Binder variants against the anaerobic NTP reductase small subunit

The target was the anaerobic NTP reductase small subunit.

Target sequence: MKILDYKSLDVLNGTGTRASIWLAGCSHQCKGCFSKSTWKWDGKTEEEIGLRKLVERDMNDSRIKRDGISLLGGDPFYERNLDALVDFLKWFRAEFPNKTVWLWTGYTREECLLEPRKNVIVTSLIDVLVDGKFVEELKDIDLKFRGSSNQRIIYLSNT

Starting minibinder sequence: SEEEEAAIYALLYYLVQLFREKGASQRLMHMFQKVVDDFREGRMDEFYADLAELLKDFEEEMAAKAAAQ

Structure prediction before any mutation:
């Protein structure tokens, strides 16, 4: 997978305080997308940024607790991210079983369940799925954790 | 100081929980992230100014919600 940005302390994207990982790549090409620069699969590899070391540092930070991680960007479920994303999330869940994982995707939950790698992530590796494409006509700047009202916040039973 | 830094971190964590509990608007949450970024990047003058503005706007938003009910 390719990483656009890593935010060590994020109060916007998910409950509590989190570290956020912004993945490259998106095939949705939504009208009015705020992040068109994220559509290309271009960024740093996990090894180039030392992603797992950054996550370990922040999840173990005694000065301010992180409740977990958030996966955003273009779309974490972009085809070229999926194999590495499965491996990364398996590692994270094993290392930090008490931390939560939020993931944003333009795919619906129902679409995710049809692809084997997305299915394993949704059914066993994350805690909250924010699903659905950004729809400009349904934009609402007051929505929490979402850009448009068609998107859903789905609390999963994968504890 | 290390003690001051630890106190600021504790305050920020408490405020995140409070803002979520009270239904703070997305505008307030964006202002909050700027306060967090100021602190994390060592911009202490901006941190204190932005924190004061954040708390004032939060109080005003909560008062406006109460008046509308």
């Amino acid at each position: 997978m390719k990483i656009l940005d890593y935010k060590s302390l994020d109060v916007l994207n998910g409950t509590g305080t989190r570290a956020s990982i912004w993945l490259a790549g998106c095939s949705h090409q939504c009208k009015g997308c705020f992040s068109k620069s994220t559509w290309k699969w271009d960024g740093k590899t996990e090894e180039e940024i030392g992603l797992r070391k950054l996550v370990e540092r922040d999840m173990n930070d005694s000065r301010i607790k992180r409740d977990g991680i958030s996966l955003l960007g273009g779309d974490p479920f972009y085809e070229r991210n999926l194999d590495a994303l499965v491996d990364f999330l398996k590692w994270f869940r094993a290392e930090f079983p008490n931390k939560t994982v939020w993931l944003w995707t333009g795919y619906t939950r129902e679409e995710c369940l049809l692809e084997p790698r997305k299915n394993v992530i949704v059914t066993s590796l994350i805690d909250v799925l924010v699903d659905g494409k950004f729809v400009e006509e349904l934009k609402d700047i007051d929505l929490k954790f979402r850009g448009s009202s068609n998107q859903r916040i789905i609390y999963l039973s994968n504890t | 100081s290390e003690e001051e830094e630890a106190a600021i971190y504790a305050l920020l964590y408490y405020l995140v929980q409070l803002f979520r509990e009270k239904g703070a608007s997305q505008r307030l949450m964006h202002m909050f992230q700027k306060v967090v970024d100021d602190f994390r990047e060592g911009r202490m003058d901006e941190f204190y100014a932005d924190l004061a503005e954040l708390l004032k706007d939060f109080e005003e938003e909560m008062a406006a919600k109460a008046a509308a009910q």

Every structure described here was a computed model of the binder with its target, and every outcome a prediction from such models, not a measurement.

1. The first variant, Gln26Met in the binder's second helix, gave a predicted gain over the starting design. The glutamine had rested against target Ile141, Asp142, Leu143 and Lys144, whereas the methionine met only Asp142 and Lys144. Its flexible, nonpolar side chain may have suited the hydrocarbon part of that lysine, but the contacts alone did not explain the gain. The edit was carried forward, and this variant became the running best.

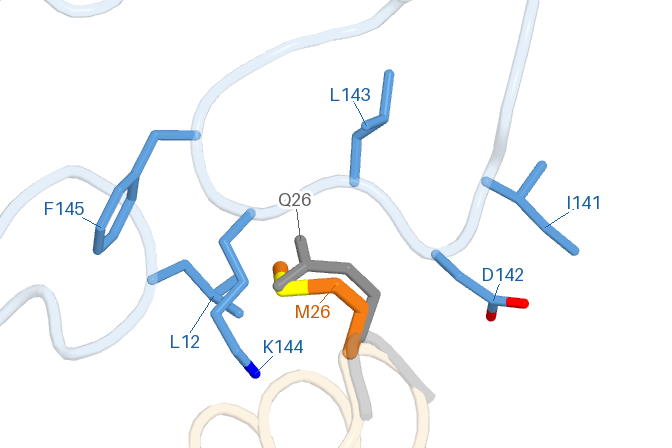
The binder's Gln26Met edit beside target Ile141, Asp142, Leu143 and Lys144, with the old side chain in gray, the new one in orange and target residues in blue. The close-ups each come from a single predicted structure, whose polar contacts are dashed; the text goes by what most predictions agree on, which may be fewer bonds.

2. Ser25Tyr, in the loop between the binder's helices, had a negative predicted effect. Neither the serine nor the tyrosine made a lasting contact with the target, so the interface offered no explanation. One possibility was that a small, polar residue suited the turn better than a bulky aromatic ring. The running best kept Ser25.

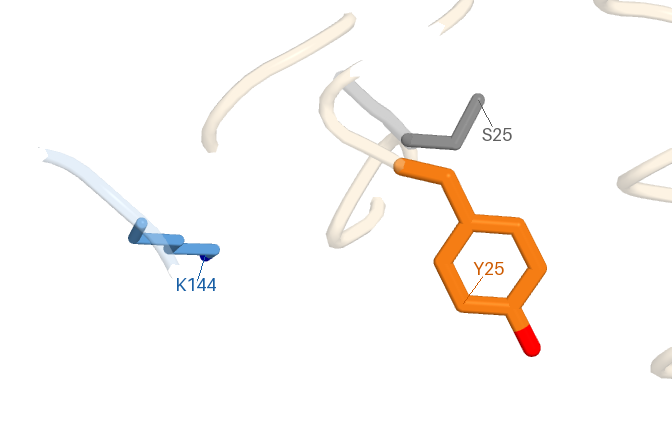
The binder's Ser25Tyr edit, shown with target Lys144.

3. Tyr9Arg, in the binder's first helix, brought a large predicted loss. The tyrosine had lain against target Arg63 and Ile64, but with arginine the binder could not be placed reliably, so no new contacts could be read. The edit plausibly removed a useful packing surface while bringing a positive charge toward a target loop already carrying Arg63, Lys65 and Arg66. It was dropped.

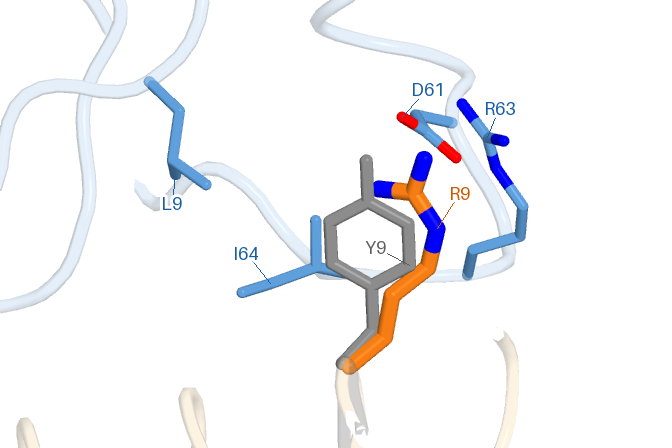
The binder's Tyr9Arg variant laid onto the earlier design's pose, with target Leu9, Asp61, Arg63 and Ile64.

4. For Ala24Tyr, in the binder's loop, the predicted effect was negative. The tyrosine only grazed target Lys144, as the alanine had. Elsewhere, binder Arg20 gained a salt bridge to target Asp67, but binder Glu5 lost its bridge to target Arg63, and binder Tyr13 came away from target Thr17 and Lys65. These distant changes suggested that the ring had shifted how the first helix sat on the target. Alanine was retained.

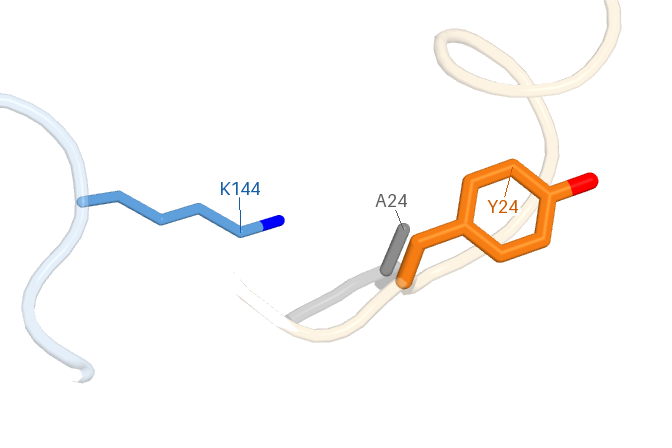
The binder's Ala24Tyr edit, shown with target Lys144.

5. A predicted loss followed from Tyr13Met in the binder's first helix. The tyrosine had spanned target Thr17, Ile64 and Lys65, while the methionine reached target Leu9 and Ile64. Neighboring contacts were reshuffled too: binder Tyr9 traded target Arg63 for Leu9, binder Val16 left target Thr17, and binder Arg20 moved a hydrogen bond from the backbone of target Gly14 to that of Gly16. A broad, rigid ring probably covered this surface better than a narrow, flexible chain, and the tyrosine stayed.

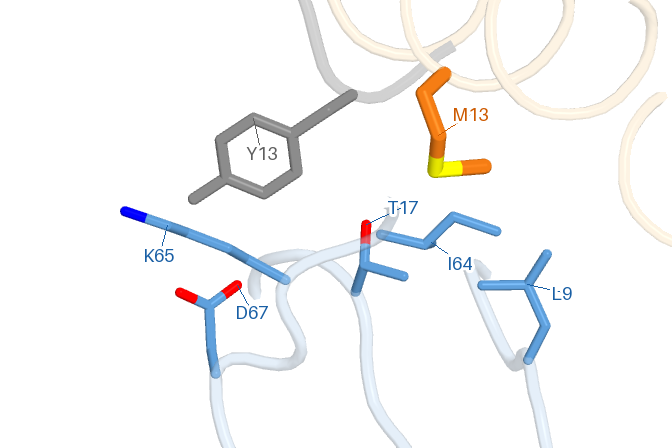
The binder's Tyr13Met edit among target Leu9, Thr17, Ile64 and Lys65.

6. Arg20Leu, further along the binder's first helix, also produced a predicted loss. The arginine had formed hydrogen bonds to the backbone of target Val11 and Gly14 and leaned on target Phe145. Leucine, whose side chain cannot form hydrogen bonds, merely brushed target Gly16. Binder Glu5 also lost its salt bridge to target Arg63, and binder Tyr13 its packing against target Thr17 and Lys65. This stretch of target backbone seemed to need a polar partner, and the edit was not kept.

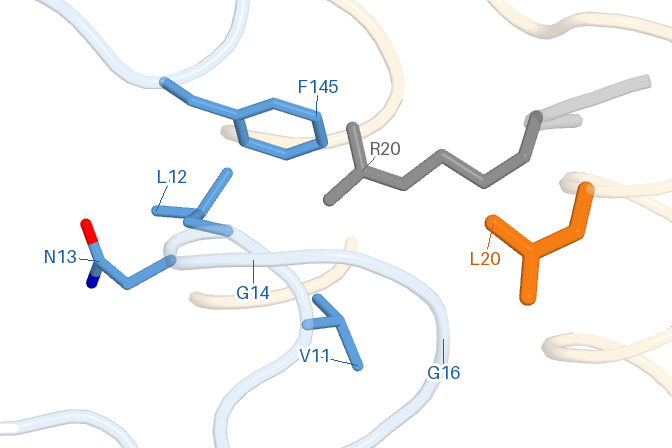
The binder's Arg20Leu edit with target Val11, Gly14, Gly16 and Phe145.

7. The predicted effect of Glu5Gln, near the start of the binder's first helix, was negative. The glutamate had formed a salt bridge with target Arg63, and the glutamine found no stable partner. Because these side chains are nearly the same size and shape, the comparison pointed to the negative charge as the useful feature. The running best kept Glu5.

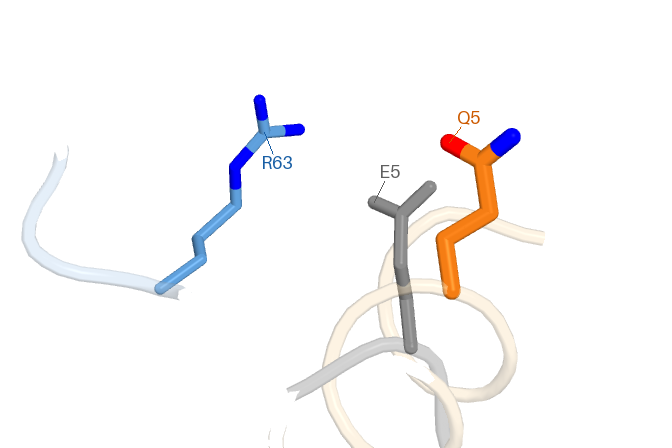
The binder's Glu5Gln edit, shown with target Arg63.

8. Tyr9Leu, in the binder's first helix, led to a predicted loss. Leucine still touched target Arg63 and Ile64, as tyrosine had, but binder Tyr13 lost contact with target Thr17 and binder Arg40 with target Leu9. Set beside the larger loss for Tyr9Arg, this suggested that an uncharged packing residue did part of the job, while the aromatic ring seated the binder better. Tyrosine again remained.

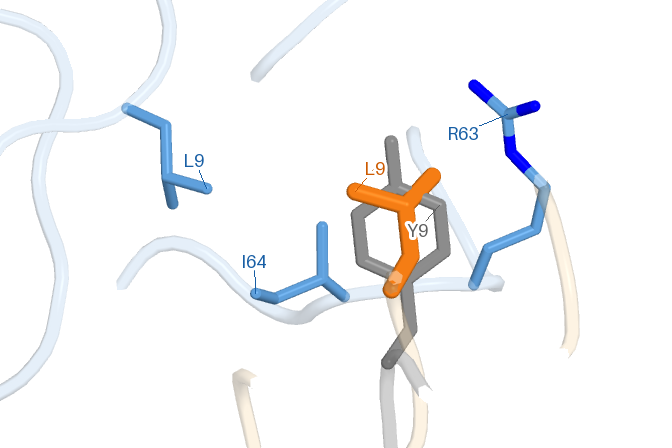
The binder's Tyr9Leu edit beside target Leu9, Arg63 and Ile64.

9. With Arg20Glu in the binder's first helix, the predicted effect was positive. The arginine's contacts with target Val11, Gly14 and Phe145 gave way to packing against target Thr15 and a hydrogen bond to the backbone of target Gly16. Binder Gln33 also switched from packing against target Leu12 to hydrogen bonding with its backbone. Arginine donates hydrogen bonds to backbone carbonyls, whereas glutamate accepts them from backbone NH groups, so this target loop may have been better matched by an acceptor. The leucine tried earlier could do neither. This variant, carrying Arg20Glu/Gln26Met, became the running best.

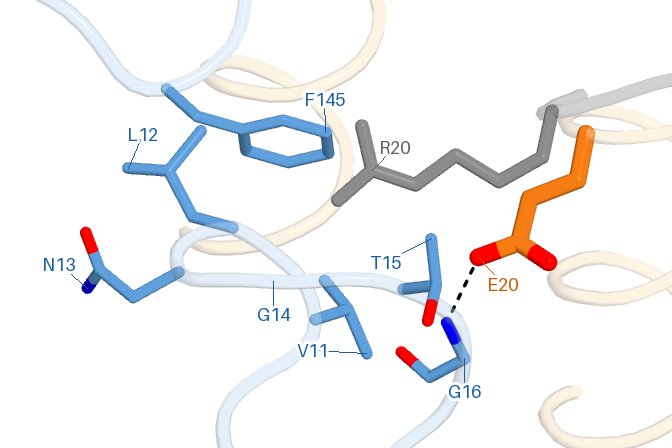
The binder's Arg20Glu edit with target Val11, Gly14, Thr15, Gly16 and Phe145.

10. Val16Pro, within the binder's first helix, caused a large predicted loss. The valine had nestled against target Val11, Gly16 and Thr17, while the proline only skimmed Val11 and Thr17. New contacts appeared elsewhere, including binder Leu12 against target Ile64, but binder Glu20 lost its hydrogen bond to target Gly16, binder Val36 left target Val11, and binder Asp37 lost its salt bridge to target Lys7. Proline lacks the backbone NH that a helix relies on, so it probably distorted the helix as well as loosening the packing. The edit was discarded.

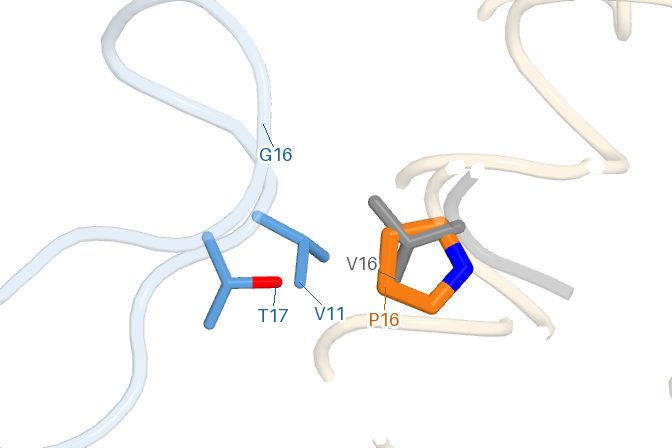
The binder's Val16Pro edit beside target Val11, Gly16 and Thr17.

11. Met26Gln, which restored the starting residue in the binder's second helix, had a roughly neutral predicted effect. In the running best the methionine touched target Leu12, Asp142, Leu143 and Lys144, and the glutamine kept all but Leu12. Methionine's earlier advantage was thus not evident with binder Glu20 present, suggesting that it depended on the rest of the design. The running best kept Met26.

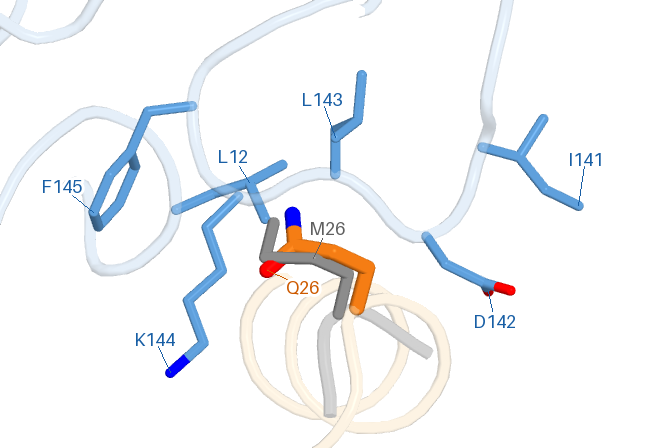
The binder's Met26Gln edit with target Leu12, Asp142, Leu143 and Lys144.

12. Phe32Leu, in the binder's second helix, yielded a predicted gain. The phenylalanine had pressed against target Val11, which the leucine scarcely reached, and binder Val36 also lost touch with that residue. Meanwhile binder Gln33 gained packing against target Lys7 and Leu12, giving up its hydrogen bond to the latter's backbone. The smaller side chain may have let the helix settle differently, although this mixed exchange did not clearly explain the gain. The running best now carried Arg20Glu/Gln26Met/Phe32Leu.

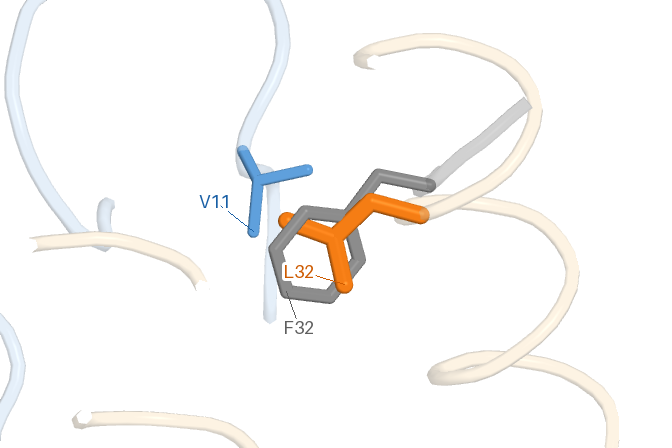
The binder's Phe32Leu edit, shown with target Val11.

13. In the binder's loop, Ala24Asp had a strongly negative predicted effect. In the running best, the alanine made a backbone hydrogen bond to target Lys144; the aspartate lost it and barely reached that residue. No salt bridge formed despite the opposite charges. The larger, charged side chain may have disturbed the loop's shape or been shielded from water without a compensating partner. Alanine stayed.

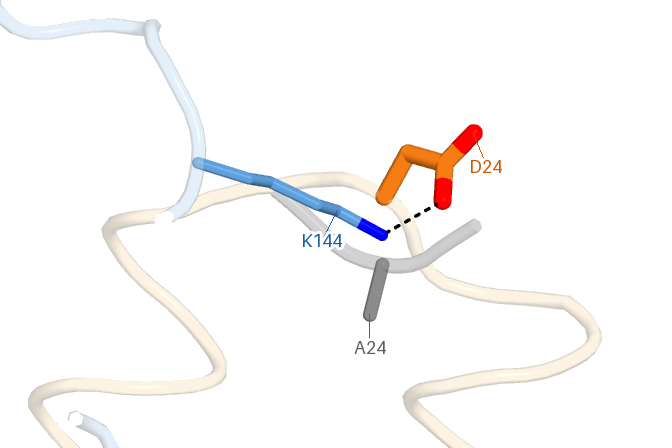
The binder's Ala24Asp edit, shown with target Lys144.

14. Met26Gln was tried again, now with Leu32 in the same binder helix, and gave neither a clear predicted gain nor a loss. The methionine had contacted target Asp142 and Lys144. The glutamine added target Leu143, but binder Ala24 lost its backbone hydrogen bond to target Lys144. These changes may have offset each other, or the site may simply have tolerated either long, uncharged side chain. The running best was unchanged.

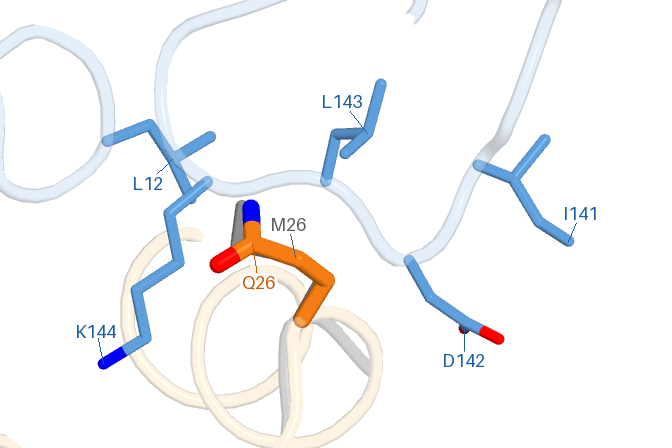
The binder's Met26Gln edit beside target Ile141, Asp142, Leu143 and Lys144.

15. Ala24Gln, in the binder's loop, came out as a predicted loss. The glutamine preserved the alanine's backbone hydrogen bond to target Lys144, but binder Met29 no longer rested on target Val11. Keeping that bond was evidently not enough. Since tyrosine, aspartate and glutamine had all fared worse than alanine despite their different chemistry, the simplest inference was that this position suited a small side chain. The edit was dropped.

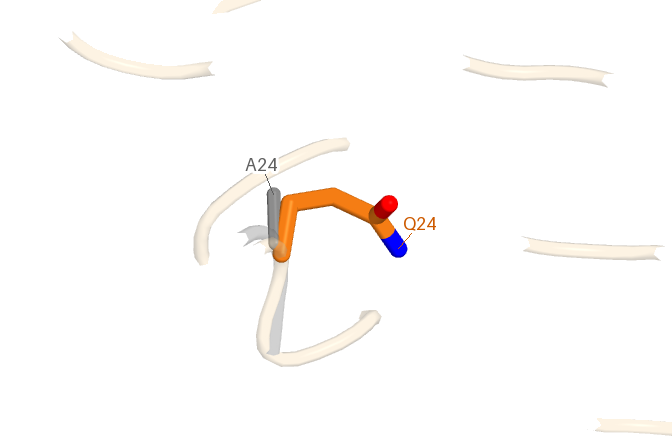
The binder's Ala24Gln edit, with no target residue close enough to be drawn.

16. The predicted effect of Val36Ile, in the binder's second helix, was about neutral. The valine touched target Leu9, and the isoleucine, longer by one carbon, reached both target Leu9 and Val11. Both are branched and hydrophobic, and either seemed adequate here: an added contact did not by itself make a better design. The running best kept Val36.

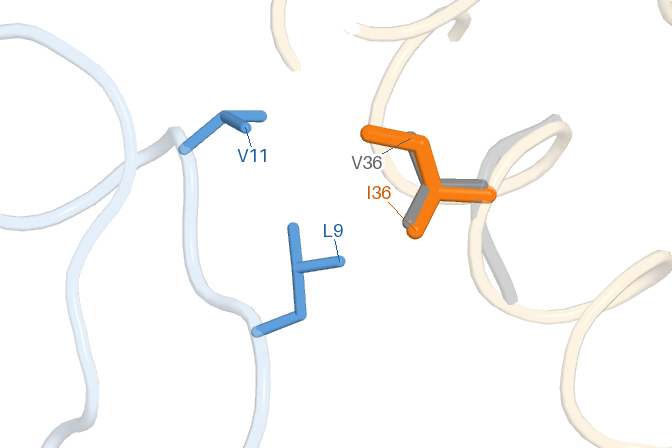
The binder's Val36Ile edit beside target Leu9 and Val11.

The best design overall was variant 12, which carried Arg20Glu/Gln26Met/Phe32Leu. It showed a large predicted gain over the starting design, and its interface was modeled with confidence.

Final binder sequence: SEEEEAAIYALLYYLVQLFEEKGASMRLMHMLQKVVDDFREGRMDEFYADLAELLKDFEEEMAAKAAAQ

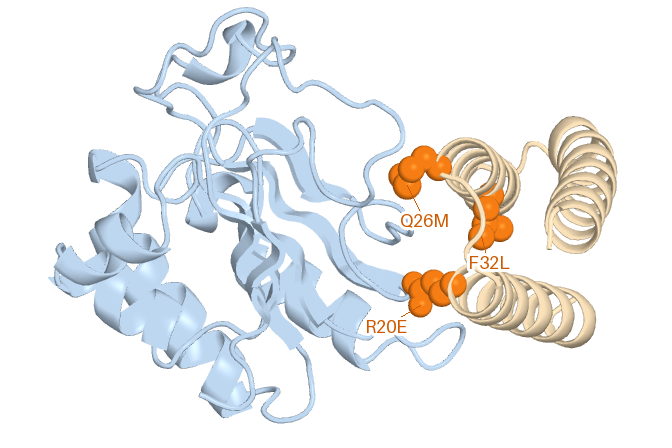
The whole final complex, with the target in pale blue, the binder in pale orange and the side chains that differ from the start as orange spheres.

Along the binder's first helix, the predictions favored a negative charge at position 5 to pair with target Arg63, and tyrosines at positions 9 and 13 to cover target Ile64 and its basic neighbors. They favored keeping the compact valine at binder position 16 against target Val11, Gly16 and Thr17. At binder position 20 they preferred a side chain able to hydrogen bond with the target's backbone, with glutamate ahead of arginine and arginine ahead of leucine.

In the binder's loop, the predictions favored the small residues Ala24 and Ser25. In its second helix they preferred leucine to phenylalanine at position 32, accepted valine or isoleucine at 36, and accepted methionine or glutamine at 26 once Glu20 was present. Binder Met29, His30, Gln33, Asp37 and Arg40 completed the modeled interface along target residues Lys7 to Leu12, but were never varied, so their preferences remained untested. The edits most strongly disfavored by the predictions, and so the first to avoid in the binder, were arginine at position 9 facing the target's basic loop, proline at position 16 within the helix, and aspartate at position 24 in the loop.